# Mutating a minibinder against the HigA2-like helix-turn-helix domain-containing protein

Target sequence: MEIISLNNLDSAGIKTKLLYIINKIVEKNAWTQAFAAEKLGIDQPKVSQIKNGKIDGFSLERLLGFLKKLDHEITITMTESQEIKSEAEKVKHEVESQ

Starting binder: SGARRAAQRRRAGWLIELTMILLRLRHEKLTGKPFTPEEDRRVLRAVRRFVRRIVRLAAAGLVELELIVAPAPPQ

The two are predicted to dock like this:
Amino acid sequence: MEIISLNNLDSAGIKTKLLYIINKIVEKNAWTQAFAAEKLGIDQPKVSQIKNGKIDGFSLERLLGFLKKLDHEITITMTESQEIKSEAEKVKHEVESQ
Amino acid sequence: SGARRAAQRRRAGWLIELTMILLRLRHEKLTGKPFTPEEDRRVLRAVRRFVRRIVRLAAAGLVELELIVAPAPPQ
Repeated sequence: MEIISLNNLDSAGIKTKLLYIINKIVEKNAWTQAFAAEKLGIDQPKVSQIKNGKIDGFSLERLLGFLKKLDHEITITMTESQEIKSEAEKVKHEVESQ
Repeated sequence: SGARRAAQRRRAGWLIELTMILLRLRHEKLTGKPFTPEEDRRVLRAVRRFVRRIVRLAAAGLVELELIVAPAPPQ
């Protein structure tokens, strides 16, 4: 499971992290570039661009599609900040101690 | 500052795009069909409102936004 914080990233930063995850999946499975190309539905020069972190040739839609082809689920989550949760817990302790 | 507000607009723009991509993919997986143009417009309007609010909350330090990439559950 990989987690990408979205709070301070731009489009290029998100693409870079998605390429990194795709590369980790390929490496973990020990695929050749030829097999990775077949799995992703692209040619081997494009696989080489992915391996080298070249974001310019890939739309966000395409990178997310690659992860779906690699049997990965992609979700956006929103959670209360840790600061808010910690502050609420402090107030709860204060009340319970009185 | 104007630079901070511009950065928030850019963040909202790409987050709207990301959210729409994920929703379109999910809809096609579940129904076998893409959104109709009218459905896409309705969803986009709702996503724009939601994302703009969420970006403001994130900028205020009230929420954290994360993209989760995990292996799909086995069939």

All structures and effects described here were predicted by computer, and none was measured.

## Step 1: E64D

With E64D in place, the binder was predicted to match its parent, the starting design. On the binder's strand, E64 formed a backbone hydrogen bond with target T79 and rested against target S81. The shorter aspartate kept both contacts and added a hydrogen bond to target N7, without evident benefit.

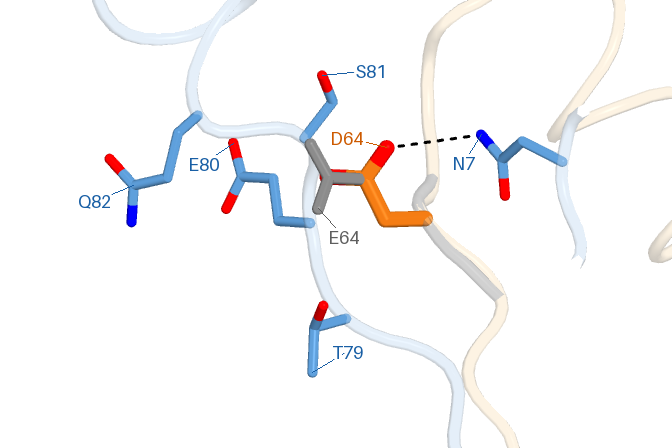
E64D near target N7, T79 and S81, with the old side chain in gray, the new one in orange and target residues in blue. Dashes in these pictures mark polar contacts in a single prediction; the text goes by what most predictions agree on, which may be fewer bonds.

## Step 2: E64T

What E64T produced was essentially unaltered predicted binding. Threonine lost the contact with target S81 but kept the backbone bond to target T79. Together with the aspartate result, this suggested that the backbone mattered more here than the side chain. E64 stayed.

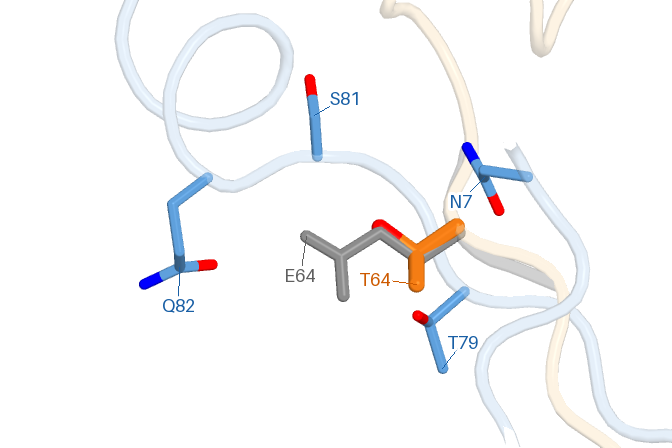
E64T beside target N7, T79 and S81.

## Step 3: I21K

When I21K was made, predicted binding was far poorer. I21, on the binder's first helix, had nestled against target L60, E61 and L64. The variant could not be placed reliably on the target, plausibly because burying a charge beside leucines is costly.

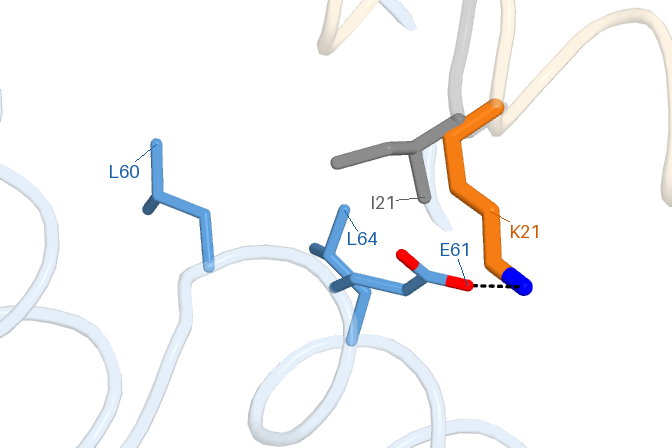
I21K with target L60, E61 and L64.

## Step 4: L18W

With L18W in place, the binder was predicted to fall far short of the parent. L18, also on the first helix, had fitted among target L60, L64 and I76. No dependable complex emerged with tryptophan, whose double ring was probably too bulky for this hydrophobic site.

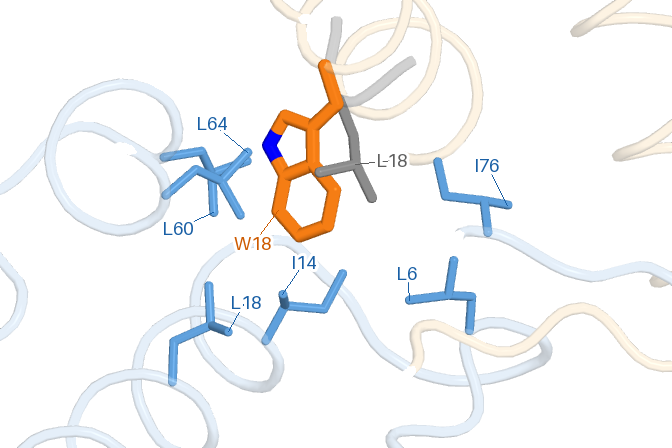
L18W among target residues including L60, L64 and I76.

## Step 5: L18Y

L18Y produced much weaker predicted binding. Tyrosine still touched target L64 and I76, but both it and binder I21 lost contact with target L60. A rigid aromatic ring may have kept the helix from settling as it did with leucine, so L18 was retained.

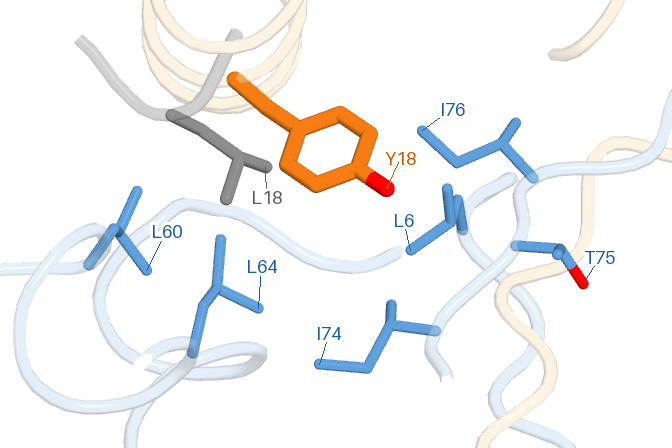
L18Y near target L60, L64 and I76.

## Step 6: I21H

When I21H was made, modelled binding was poorer. Histidine reached target E61 and L64 but not L60. Elsewhere, binder R11 lost its hydrogen bond to target N7, and binder L65 parted from target M78. Like lysine, histidine seemed too polar to replace isoleucine, and the parent stood.

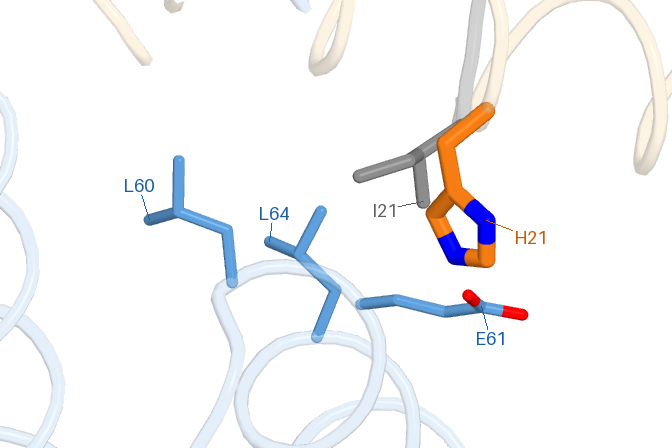
I21H facing target L60, E61 and L64.

## Step 7: I54F+A58S

With I54F+A58S in its second helix, the binder was expected to perform like the parent. Phenylalanine lay against target M78 as isoleucine had, while serine, like alanine, only grazed target N7. Binder L15, E64 and L65 gained contacts with target L6, N7 and I76, respectively, but these brought no clear advantage, and the pair was dropped.

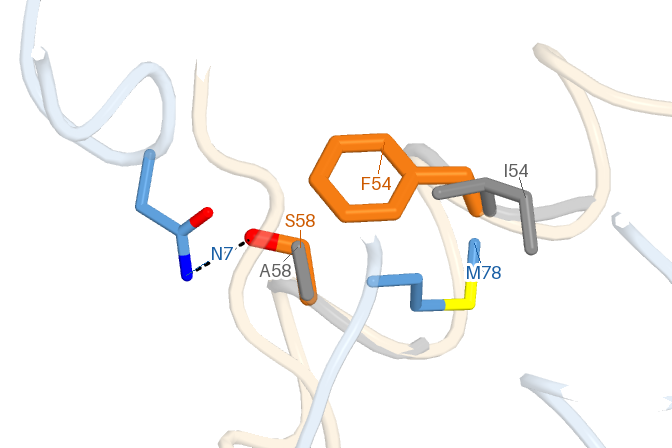
I54F+A58S near target N7 and M78, with the old binder overlaid on the new pose.

## Step 8: L65M+P73K

What L65M+P73K yielded was little change in predicted binding, and neither mutation was kept. On the strand, methionine preserved the backbone bonds to target L6 and N7, but traded packing against target M78 for N7. Binder F50 now touched that target methionine, perhaps compensating. In the binder's tail, P73 had only brushed target E73, and lysine found no lasting partner.

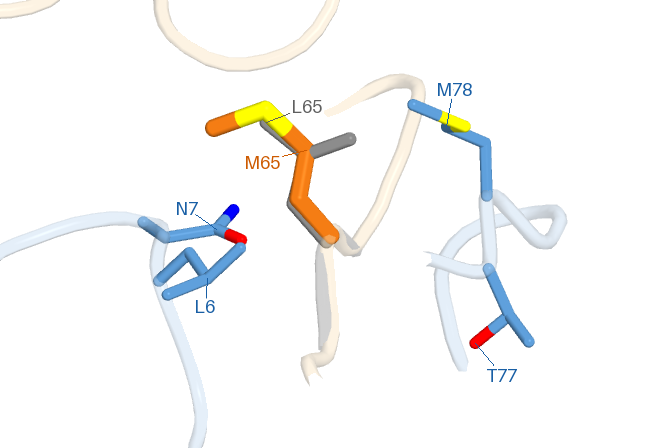
L65M with target L6, N7 and M78.

## Step 9: L22I+L67N

When L22I+L67N was introduced, predicted binding was far poorer, and no reliable bound arrangement was found. In the parent, L22 on the first helix had touched target L64, I74 and I76, and L67 on the strand had touched target I4, L6 and I74. A polar amide in such greasy surroundings could be costly, as could a beta-branched residue in the helix, but the two effects were not separated.

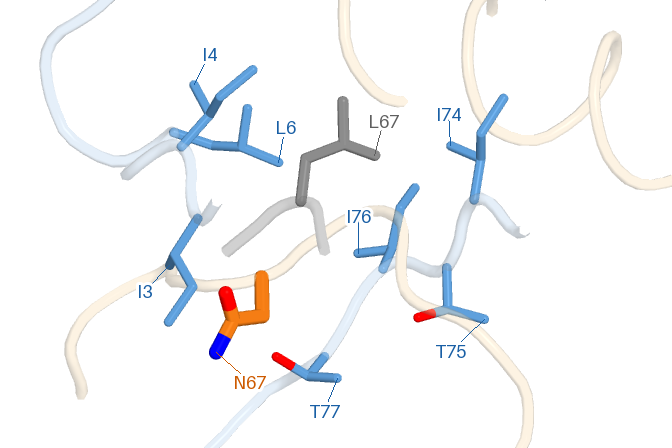
L67N near target I4, L6 and I74, with the variant superposed on the parent's pose.

## Step 10: R11K+L67A

With R11K+L67A in place, the binder was predicted to outbind the parent, and it became the new parent. On the first helix, R11 had hydrogen-bonded to the backbone of target N7, whereas lysine engaged the backbone of target L6, N7 and L9. Its compact ammonium group may have suited the carbonyls of this loop.

Alanine at 67 kept the backbone bond to target I4 and the contact with L6, but gave up packing against target I4 and I74. Its small size may have eased crowding, although this step could not assign the gain to either mutation.

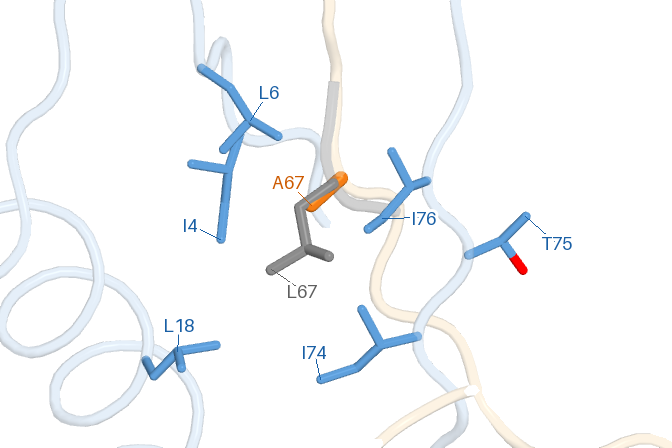
L67A among target I4, L6, I74 and I76.

## Step 11: P71N

P71N left predicted binding about the same and was not adopted. At the end of the binder's strand, proline had leaned on target H72, while asparagine only skimmed target D71 and H72. That packing apparently contributed little.

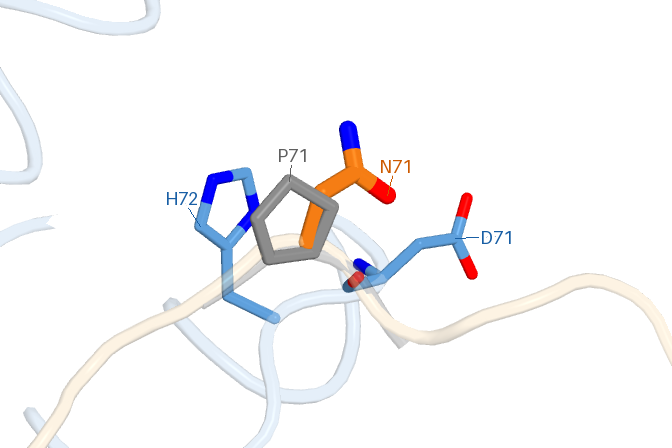
P71N beside target D71 and H72.

## Step 12: L22A

When L22A was made, predicted binding was better, and the mutation was carried forward. Leucine had pressed against target I74 and I76, whereas alanine scarcely reached target L64 and I74. The new contacts arose elsewhere: binder L18 met target I74, binder A67 met target I4, and binder R26 formed a salt bridge with target E73. Removing bulk probably let the neighbouring residues settle closer to the target's strands.

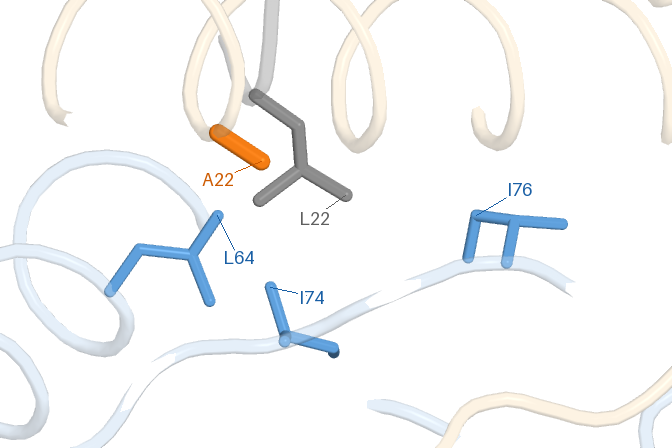
L22A with target L64, I74 and I76.

## Step 13: P71S

With P71S in place, the binder appeared in the prediction to equal the parent. Serine made only glancing contact with target D71 and H72, and distant binder W14 lost its contact with target L6. Neither change seemed to matter much, and proline stayed.

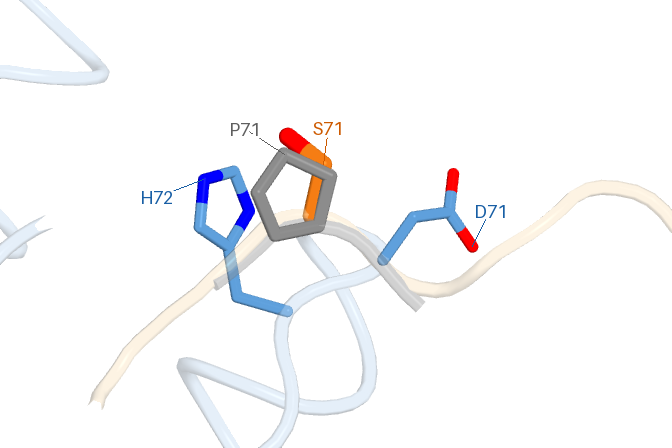
P71S next to target D71 and H72.

## Step 14: P71N in the L22A background

What P71N produced in this newer parent was, again, similar predicted binding. This time asparagine sat against target H72 as proline did. The outcome was alike with or without that packing, which pointed to a tolerant position. The parent was unchanged.

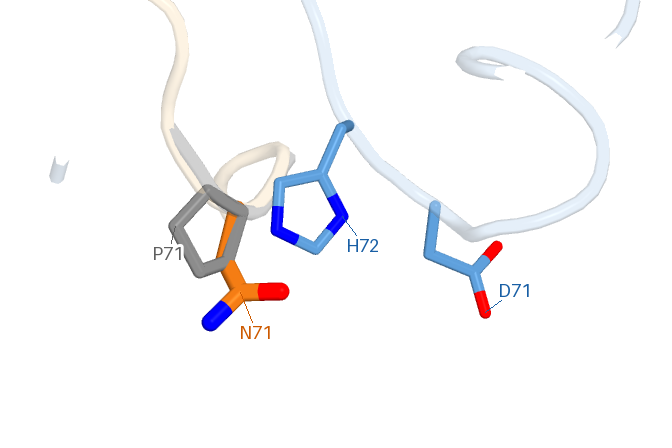
P71N with target D71 and H72.

## Step 15: K29R

Once K29R was made, modelled binding was better, and arginine joined the parent. Both residues formed a salt bridge from the first helix to target E73, and binder W14 lost its contact with target L6, so the contacts alone did not explain the gain. Arginine's longer reach and broad guanidinium group may have given the bridge better geometry.

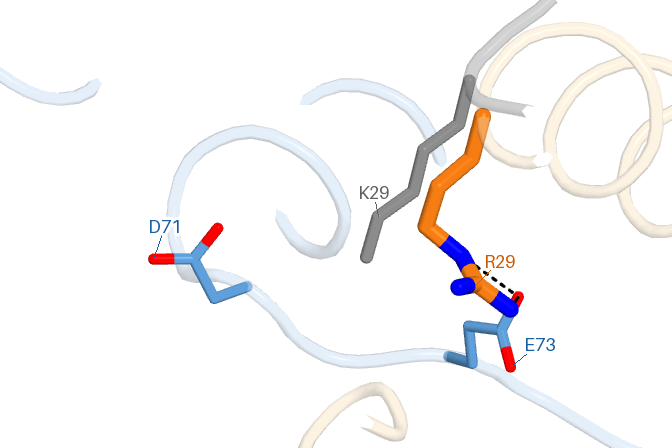
K29R near target D71 and E73.

## Step 16: R29K+A67L

With R29K+A67L restoring two starting residues, the binder was predicted to underperform the parent by a wide margin. Lysine still bridged to target E73, and leucine touched target I4, L6 and I74, as alanine had. However, binder L18 lost target L60 and I74, while binder W14 regained target L6.

Undoing K29R presumably explained part of the drop. Its size suggested that leucine also hurt, perhaps by wedging the helix away from the target. R29 and A67 were retained.

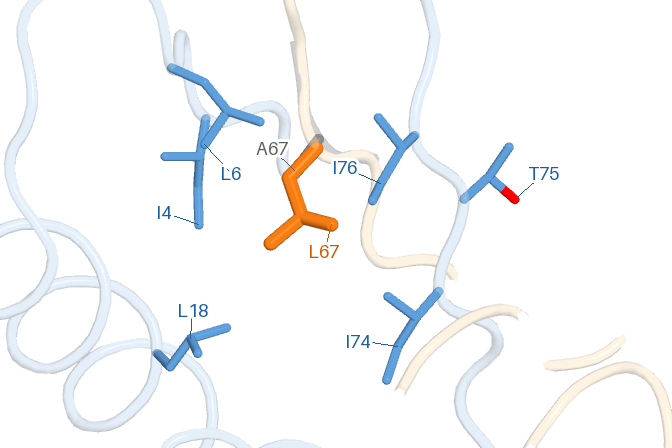
A67L among target I4, L6, I74 and I76.

## Step 17: L25N

L25N produced no appreciable shift in predicted binding. On the first helix, leucine had touched target L64, while asparagine lay against target K68. Tolerance of a polar residue suggested that this position sat at the rim of the hydrophobic patch. L25 stayed.

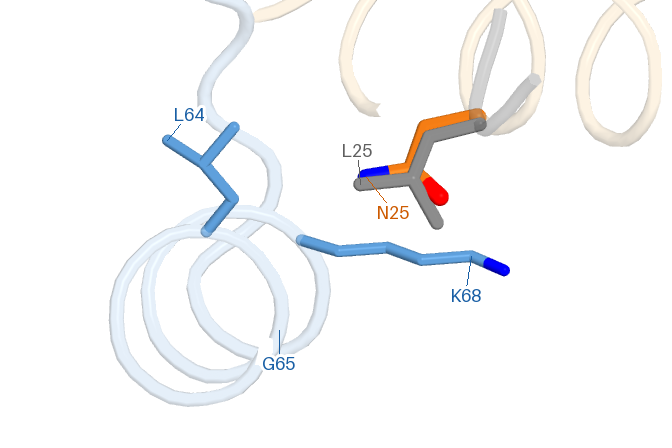
L25N beside target L64, G65 and K68.

## Step 18: E66Q

When E66Q was made, predicted binding was comparable, and the parent was kept. Glutamine preserved the packing against target I3 and the strand pairing with target T77, though a further hydrogen bond to that threonine disappeared. The negative charge seemed dispensable.

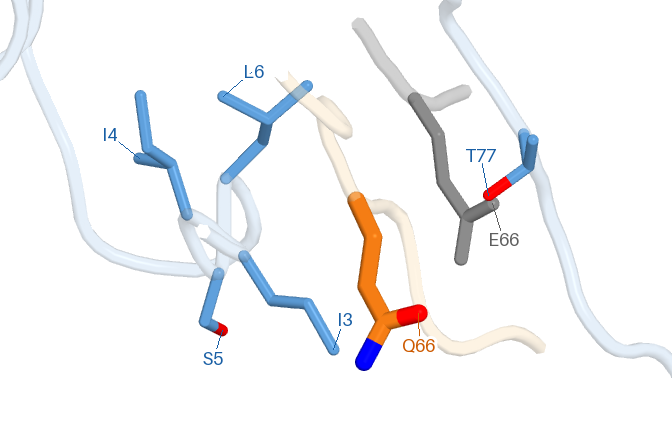
E66Q near target I3, S5 and T77.

## The design carrying R11K+L22A+K29R+L67A

The best design overall came from step 15 and was predicted to bind far better than the start, with a confidently modelled interface.

Final binder: SGARRAAQRRKAGWLIELTMIALRLRHERLTGKPFTPEEDRRVLRAVRRFVRRIVRLAAAGLVELEAIVAPAPPQ

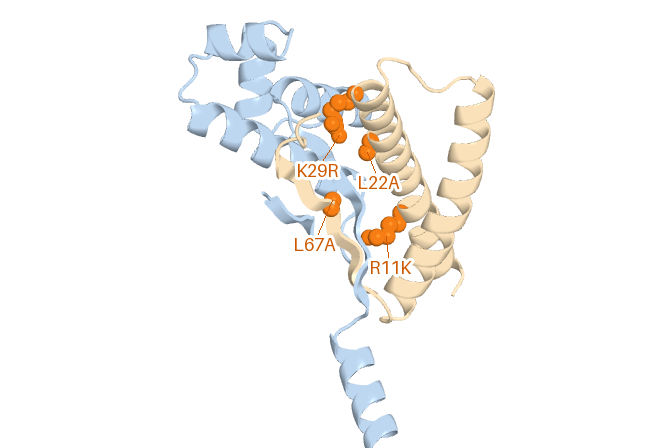
The whole final complex, with the target in pale blue, the binder in pale orange and the side chains changed by R11K+L22A+K29R+L67A as orange spheres.

## What this target wants from a binder

The predictions favored a binder strand, roughly residues 63 to 71, paired through its backbone with the target's N-terminal strand on one side and the strand around target E73 to T79 on the other. Binder positions 64, 66 and 71 accepted the replacements tried without clear gain.

On the first helix, they favored medium-sized aliphatic residues, L18 and I21, against target L60 and L64. Small side chains at binder positions 22 and 67 appeared to help the helix and strand fit around target I74 and I76. Around this core, the preferred design offered R26 and R29 to target E73, and K11 to the backbone of the target's L6 to L9 loop, although K11 was never tested alone.

The changes to avoid were aromatic rings at binder position 18, charged or polar residues at 21, and probably leucine or asparagine at 67. Overall, the predictions rewarded a close, uncrowded fit more than added bulk.